Side-chain swaps in a minibinder against a CRISPR-associated RAMP protein

The target was a bacterial CRISPR-associated RAMP superfamily protein.

Target sequence: MALLKAKISIKGKRPLLFHRFSVDSIPLERQERTGVAGNNPEEWKNTVLKTQDNQLYLESSYIFGCLRDGGKHIKSGRGTLQAKVASTLVVLEEIILLDQYLPSEELLTQDKTQPVYLDIRGVKNPNSKGSMHIRYRVAAAPGWSTSFSIEWENTLISRNEMTSILNSAGSFVGLGDGRSIGFGRFEVTKFKVQTQ

Starting binder sequence: QDKLDDEIIKKFADYYSYADEDALDKLRSVTYNIIVFAQPGALDSEEVDLLYSLYKFGKENGLEKYIPKKLWDYLERMFKKLD

Folding the sequences together gives this model.
Amino acid sequence: MALLKAKISIKGKRPLLFHRFSVDSIPLERQERTGVAGNNPEEWKNTVLKTQDNQLYLESSYIFGCLRDGGKHIKSGRGTLQAKVASTLVVLEEIILLDQYLPSEELLTQDKTQPVYLDIRGVKNPNSKGSMHIRYRVAAAPGWSTSFSIEWENTLISRNEMTSILNSAGSFVGLGDGRSIGFGRFEVTKFKVQTQ
Amino acid sequence: QDKLDDEIIKKFADYYSYADEDALDKLRSVTYNIIVFAQPGALDSEEVDLLYSLYKFGKENGLEKYIPKKLWDYLERMFKKLD
């Protein structure tokens, strides 16, 4: 059967938090004698995703994971669409540019009314024995937007099923960091299947 | 196996005195994605914290053999240089 390609545009309903994984951003637990979690006010510099021209972006793996998990609760035969998305979905761009830019450091404040701001928030993890860690993350305010292209096998996932996956991903999964507390949610503003 | 054993998750929670059921469900989901799909997608910081905590738990308690090989190999690739 034929591969379908589509261009997708999305608009953020909740803030998008940037926290690219890096081993260096994990607090070192070997030195627990201090008792202080590795609070690093500069960590956002290592976890933000931006171009040399300061345009914010997502990597394709963000989109892939979001759409795959968007299929998790959509019934398909004896299972869900999750496995079918995992088997056939390709996100065509490696770098998915946002319409937002990181401002100069002196303009990056905690002011949530700005298009891009600094989110400072306490988190806990299991190995810190209840100690709070402070995370410093770049945030794109609601209204952030981007576009990307996908390819998939139409006989595995119909166009209507892909629409359901996209809407589920935006409403219930989200992108970026802090997804379990409702960050990174979006609405689909364009879904255009391309003829080849 | 195709998932992290519920007994292991319970021992993990007990080891850290950790009662956040929503986070434990997230651990189940991210480990399932690693085991079944060979990749979790882009991890958020909570998922990284949970996976690192699982790695430490397995190492500190000698439980590597009870964690699915695909998952344990992934954890080592991510975290063993922090040992």

None of these binders was made or assayed; all structures and effects on binding were computed.

1. The first trial applied G41K+K56N to the starting design, which served as the template until bettered. In the binder, loop residue Gly41 had only grazed target Ser61, Gly65 and Arg68, and Lys56 in helix 3 had brushed target Asn127. Predicted binding was weaker. Both replacements stayed marginal, and although binder Tyr16 gained a hydrogen bond to target Asn127, the binder's Pro40 backbone lost its bond to target Arg68. Removing glycine may have disturbed the loop's shape.

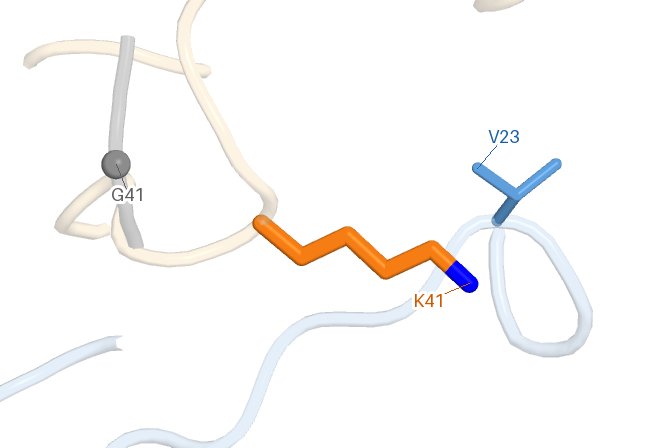
G41K near target Val23, with the old binder laid onto the new pose (old side chain gray, new orange, target residues blue). Dashes in these pictures mark polar contacts in a single prediction; the text follows the consensus of the predictions, so the two can differ.

2. A38G+A42D altered the same binder loop, where Ala38 had no lasting partner and Ala42 rested against target Ser61 and Tyr62. The predicted effect was negative. Gly38 remained unengaged, while Asp42 kept only the contact with Tyr62. A carboxylate may have been costly to place so close to this surface without a compensating bond.

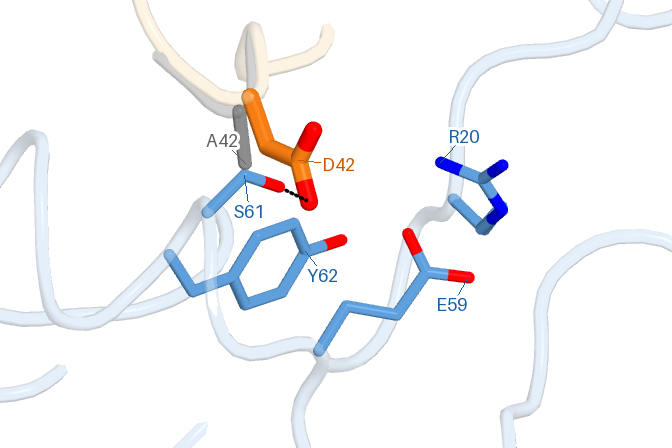
A42D with target Arg20, Glu59, Ser61 and Tyr62.

3. E46L+D49Y replaced two acids in binder helix 3. Glu46 had hydrogen-bonded to target Ser180, and Asp49 had lain against target Asn125 while forming a salt bridge with Arg135. Predicted binding was reduced. Leu46 scarcely reached the target, and Tyr49 met target Glu29 and Asn125 without the salt bridge. The added packing apparently did not repay the lost polar interactions.

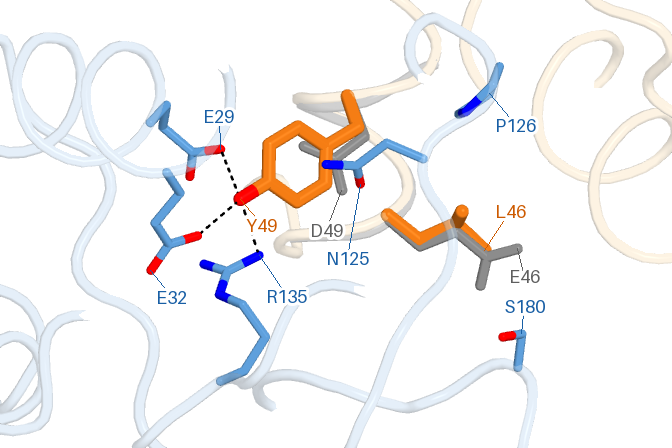
E46L+D49Y with target Glu29, Asn125, Arg135 and Ser180.

4. F37D+D44Q changed binder helix 2 and the following loop. Phe37 had covered target Arg68, Gln82, Ala83 and Ala86, while Asp44 had touched target Arg179 and the similarly charged Asp177. Predicted binding was far weaker. Asp37 formed a salt bridge with Arg68, and Gln44 hydrogen-bonded to the target backbone at Arg179 and Ser180. Loss of the aromatic packing probably outweighed these gains, though neither swap was tried alone.

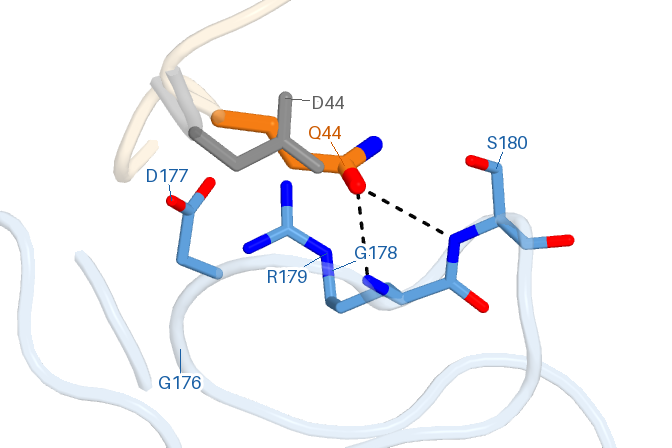
D44Q with the target loop from Gly176 to Ser180.

5. In F12M+S53Y, both original binder residues, Phe12 in helix 1 and Ser53 in helix 3, had contacted target Pro126; the serine also hydrogen-bonded to the backbone of target Asn127. The pair reduced predicted binding. Met12 made no stable contact, Tyr53 leaned on Pro126 and Asn127 without the hydrogen bond, and binder Tyr16 left Pro126. This suggested a poorer fit around the proline.

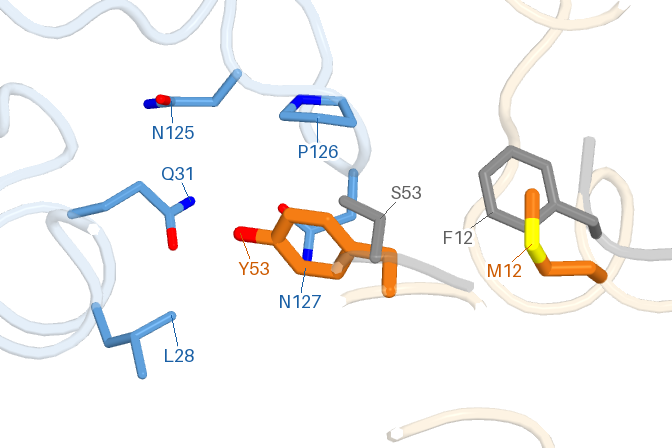
F12M+S53Y with target Leu28, Asn125, Pro126 and Asn127.

6. E46N+D49Y returned to binder Glu46 and Asp49, the partners of target Ser180 and Arg135 respectively. The predicted effect was strongly negative. Asn46, though polar, made only glancing contacts, and Tyr49 lay against target Asn125 and Pro126. Binder Phe12 and Tyr52 also lost packing on target Pro126 and Ile26 respectively. Together with trial 3, this suggested that at least one acid mattered, or that tyrosine fitted poorly at position 49.

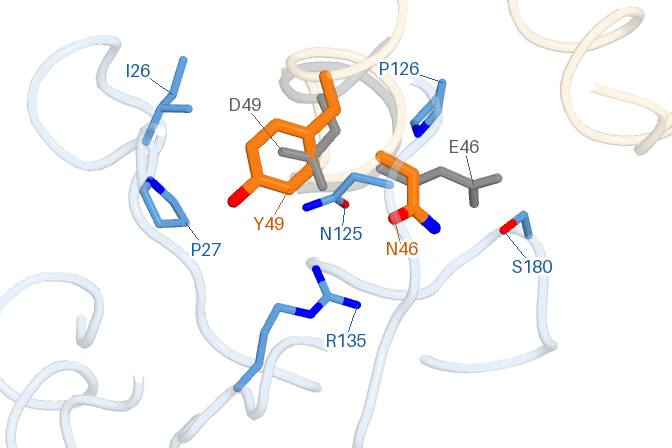
E46N+D49Y with target Ile26, Asn125, Pro126, Arg135 and Ser180.

7. D22K+Q39D involved binder Asp22 in helix 2, which had no persistent contact, and loop residue Gln39, whose backbone hydrogen-bonded to target Arg68. Predicted binding was improved, and this design became the template. Lys22 reached the backbone of target Ser180 with a hydrogen bond, while Asp39 kept the backbone bond and added a salt bridge to Arg68. Either addition could have helped, since neither displaced an existing contact at its position.

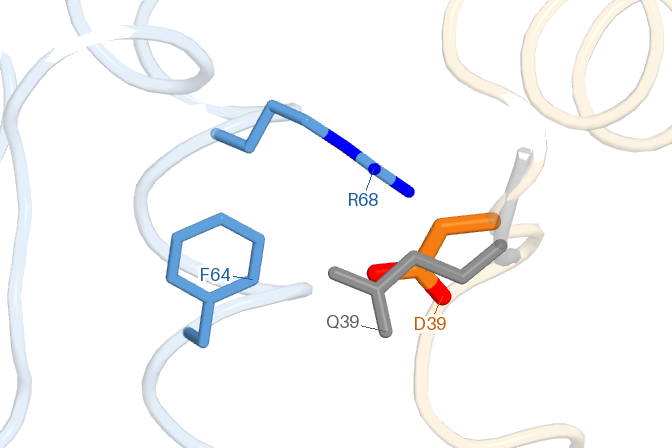
Q39D with target Phe64 and Arg68.

8. F37L+L82M exchanged hydrophobic binder residues: Phe37, on the target patch of Arg68, Gln82, Ala83 and Ala86, and Leu82 in helix 4, against target Val23. Predicted binding was greatly reduced. Met82 spread to target Ile26 and Glu29, but Leu37 retained only target Gln82. Binder Asn33 lost its hydrogen bond to target Asp69, and binder Asp39 its salt bridge. Leucine probably lacked the broad, flat face needed to span the patch.

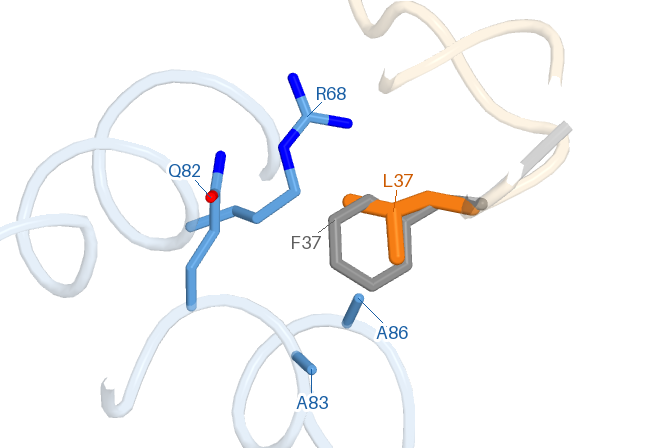
F37L with target Arg68, Gln82, Ala83 and Ala86.

9. K22Q+N33Y fell within binder helix 2. Lys22 had bonded to the backbone of target Ser180, and Asn33 had rested on target Arg68 while hydrogen-bonding to Asp69 and Gln82. The result was much weaker predicted binding. Gln22 hardly touched Ser180, and Tyr33 kept Arg68 and Gln82 but not Asp69. Binder Phe37, a helical turn away, lost most of its packing, suggesting that the new ring crowded it.

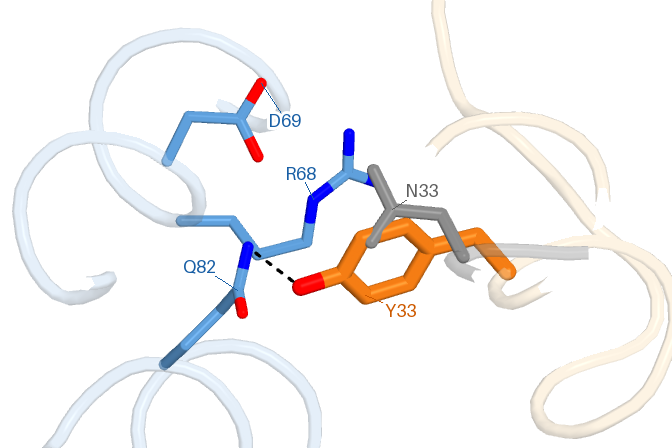
N33Y with target Arg68, Asp69 and Gln82.

10. N33W+E46H replaced binder Asn33, hydrogen-bonded to target Asp69 and Gln82, and binder Glu46, bonded to target Ser180. The predicted effect was large and negative. Trp33 lay across target Arg68, Gln82 and Ala86 without those bonds, and His46 only skimmed the surface. Binder Ser29 lost its bond to target Lys72, and binder Phe37 again lost packing, consistent with bulk at position 33 disturbing its neighbours.

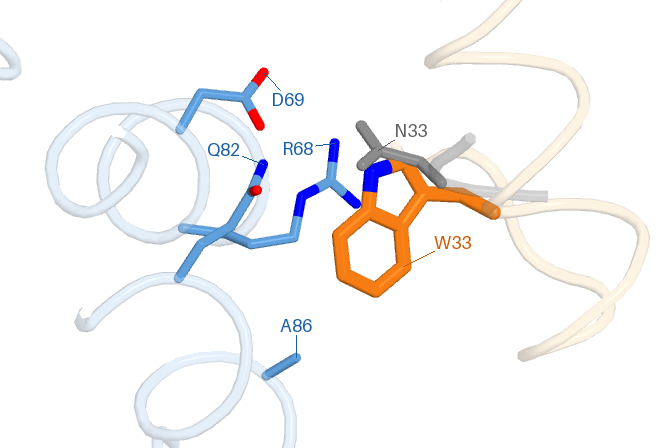
N33W with target Arg68, Asp69, Gln82 and Ala86.

11. S29N+A42G changed binder Ser29 in helix 2, hydrogen-bonded to target Lys72, and loop residue Ala42, which touched target Ser61 and Tyr62. Predicted binding was stronger, and both swaps entered the template. Asn29 bonded to target Asp69 as well as Lys72. The Gly42 backbone bonded to target Arg179 and the Ser61 backbone, and the binder's Leu43 backbone to Tyr62, although binder Asp39 lost its salt bridge. Glycine may have let the loop settle closer, while the longer amide reached an extra partner.

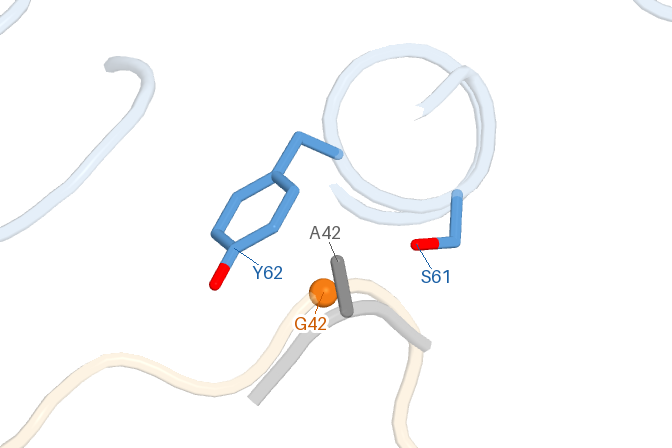
A42G with target Ser61 and Tyr62.

12. K26R+M78Q altered binder Lys26 in helix 2, in faint contact with target Ser180, and Met78 in helix 4, which lay on target Phe21. The predicted effect was positive, and the pair was carried forward. Arg26 packed against Ser180 despite the nearby positive charge of target Arg179, and Gln78 kept the Phe21 contact. Binder Asp44 gained a hydrogen bond to the Arg179 backbone, and binder Ser45 gained one to target His19, so the benefit may have been partly indirect.

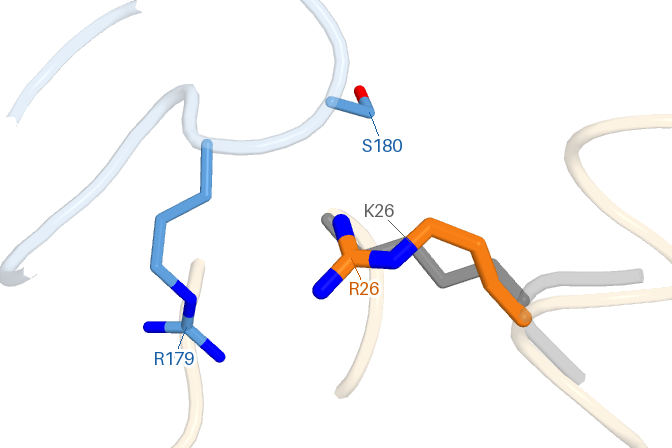
K26R with target Arg179 and Ser180.

13. F37E+L43M swapped binder Phe37, still on its target patch, and loop residue Leu43, which contacted target Phe21 and bonded through its backbone to His19 and Tyr62. Predicted binding was sharply reduced. Glu37 touched only target Ala86, while Met43 preserved the backbone bonds but lost Phe21. New contacts at binder Asn29 did not compensate. As with aspartate and leucine at position 37, incomplete coverage of the patch was a likely cause.

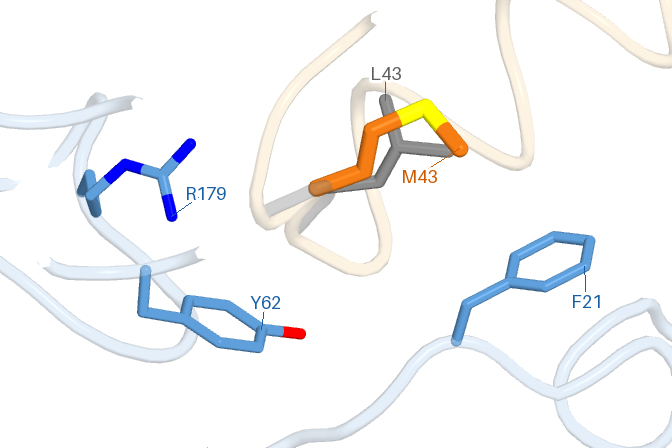
L43M with target Phe21, Tyr62 and Arg179.

14. D44T+Q78K replaced binder Asp44, which touched target Asp177 and Arg179 and bonded to the latter's backbone, and binder Gln78, on target Phe21. This variant had weaker predicted binding. Both new residues kept their packing, and Thr44 removed the like-charge pairing with Asp177, but the backbone bond disappeared. Binder Leu43 and Ser45 also lost their hydrogen bonds to target His19. Although Ser45 gained a bond to target Arg135, the original network may have been worth more than the relief of repulsion.

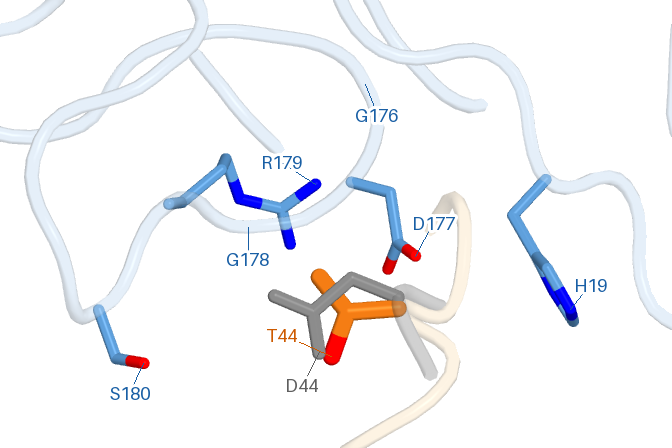
D44T with target His19 and the loop from Gly176 to Ser180.

15. Y16R+V48G changed binder Tyr16 in helix 1, against target Pro126 and Asn127, and Val48 in helix 3, against target Phe21 and Ile26. The effect on predicted binding was negative. Arg16 and Gly48 made only slight contact, and binder Phe12 left Pro126. Binder Asp44 traded its hydrogen bond to the target Arg179 backbone for a salt bridge. Lost packing at either nonpolar patch plausibly explained the decline.

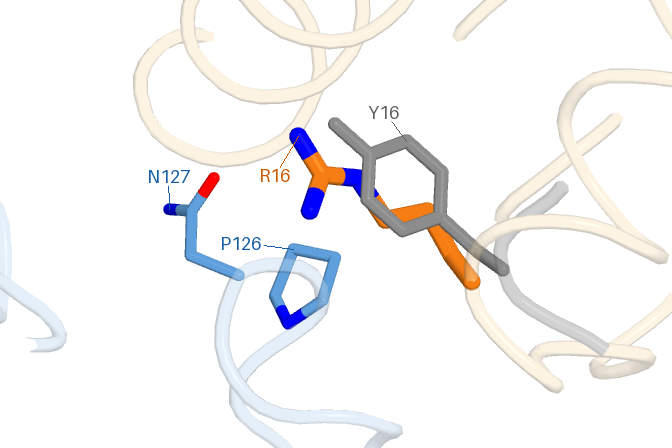
Y16R with target Pro126 and Asn127.

16. L43R+E47I replaced binder Leu43, which engaged target His19, Phe21 and Tyr62, and Glu47 in helix 3, salt-bridged to target Arg179. Predicted binding was much weaker. The variant could not be placed reliably on the target, so no contacts could explain the result. Introducing charge at a hydrophobic site and removing a salt bridge were both possible causes.

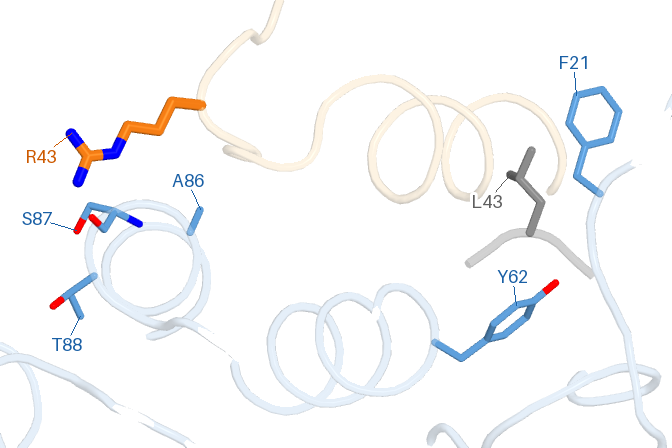
L43R laid onto the earlier design's pose, with target Phe21, Tyr62, Ala86, Ser87 and Thr88.

The best design was the template from trial 12, carrying D22K+K26R+S29N+Q39D+A42G+M78Q. Its predicted binding was far stronger than that of the starting design, and its interface was modelled with confidence.

Final binder sequence: QDKLDDEIIKKFADYYSYADEKALDRLRNVTYNIIVFADPGGLDSEEVDLLYSLYKFGKENGLEKYIPKKLWDYLERQFKKLD

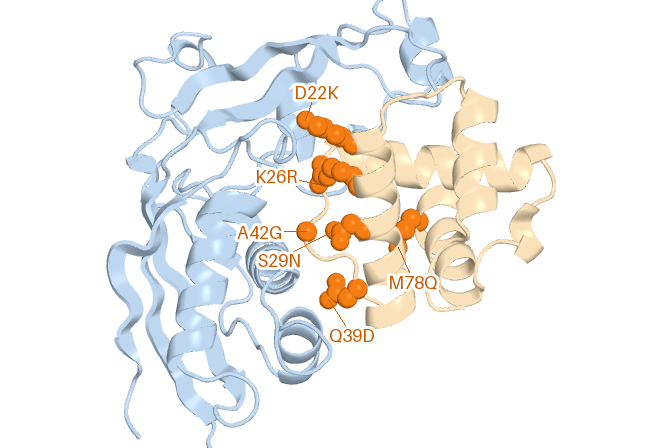
The final complex, with the target pale blue, the binder pale orange and side chains differing from the start as orange spheres.

Because swaps came in pairs, preferences at single positions remained inferences. In binder helix 2, the predictions favored phenylalanine at 37, spanning target Arg68, Gln82, Ala83 and Ala86, with compact amides at 29 and 33 hydrogen-bonding among target Asp69, Lys72 and Gln82. In the following loop they favored glycines at 41 and 42, leucine at 43 and aspartate at 44, an arrangement rich in backbone hydrogen bonds. Binder Lys22, Arg26, Asp39 and Gln78 accompanied predicted gains, although the Lys22 hydrogen bond and Asp39 salt bridge were absent from the final model.

In binder helix 3, the favored design kept Ser45 for target His19, Arg137 and Asp177, glutamates at 46 and 47 for target Ser180 and Arg179, and aspartate at 49. Binder Phe12, Tyr16 and the small Ser53 gathered around target Pro126, while hydrophobic binder Val48 and Phe79 covered target Phe21 and Ile26. The predictions disfavored acids or leucine at binder position 37, large rings at 33, 49 or 53, charged residues at 41 to 43, and loss of packing at 12, 16 or 48.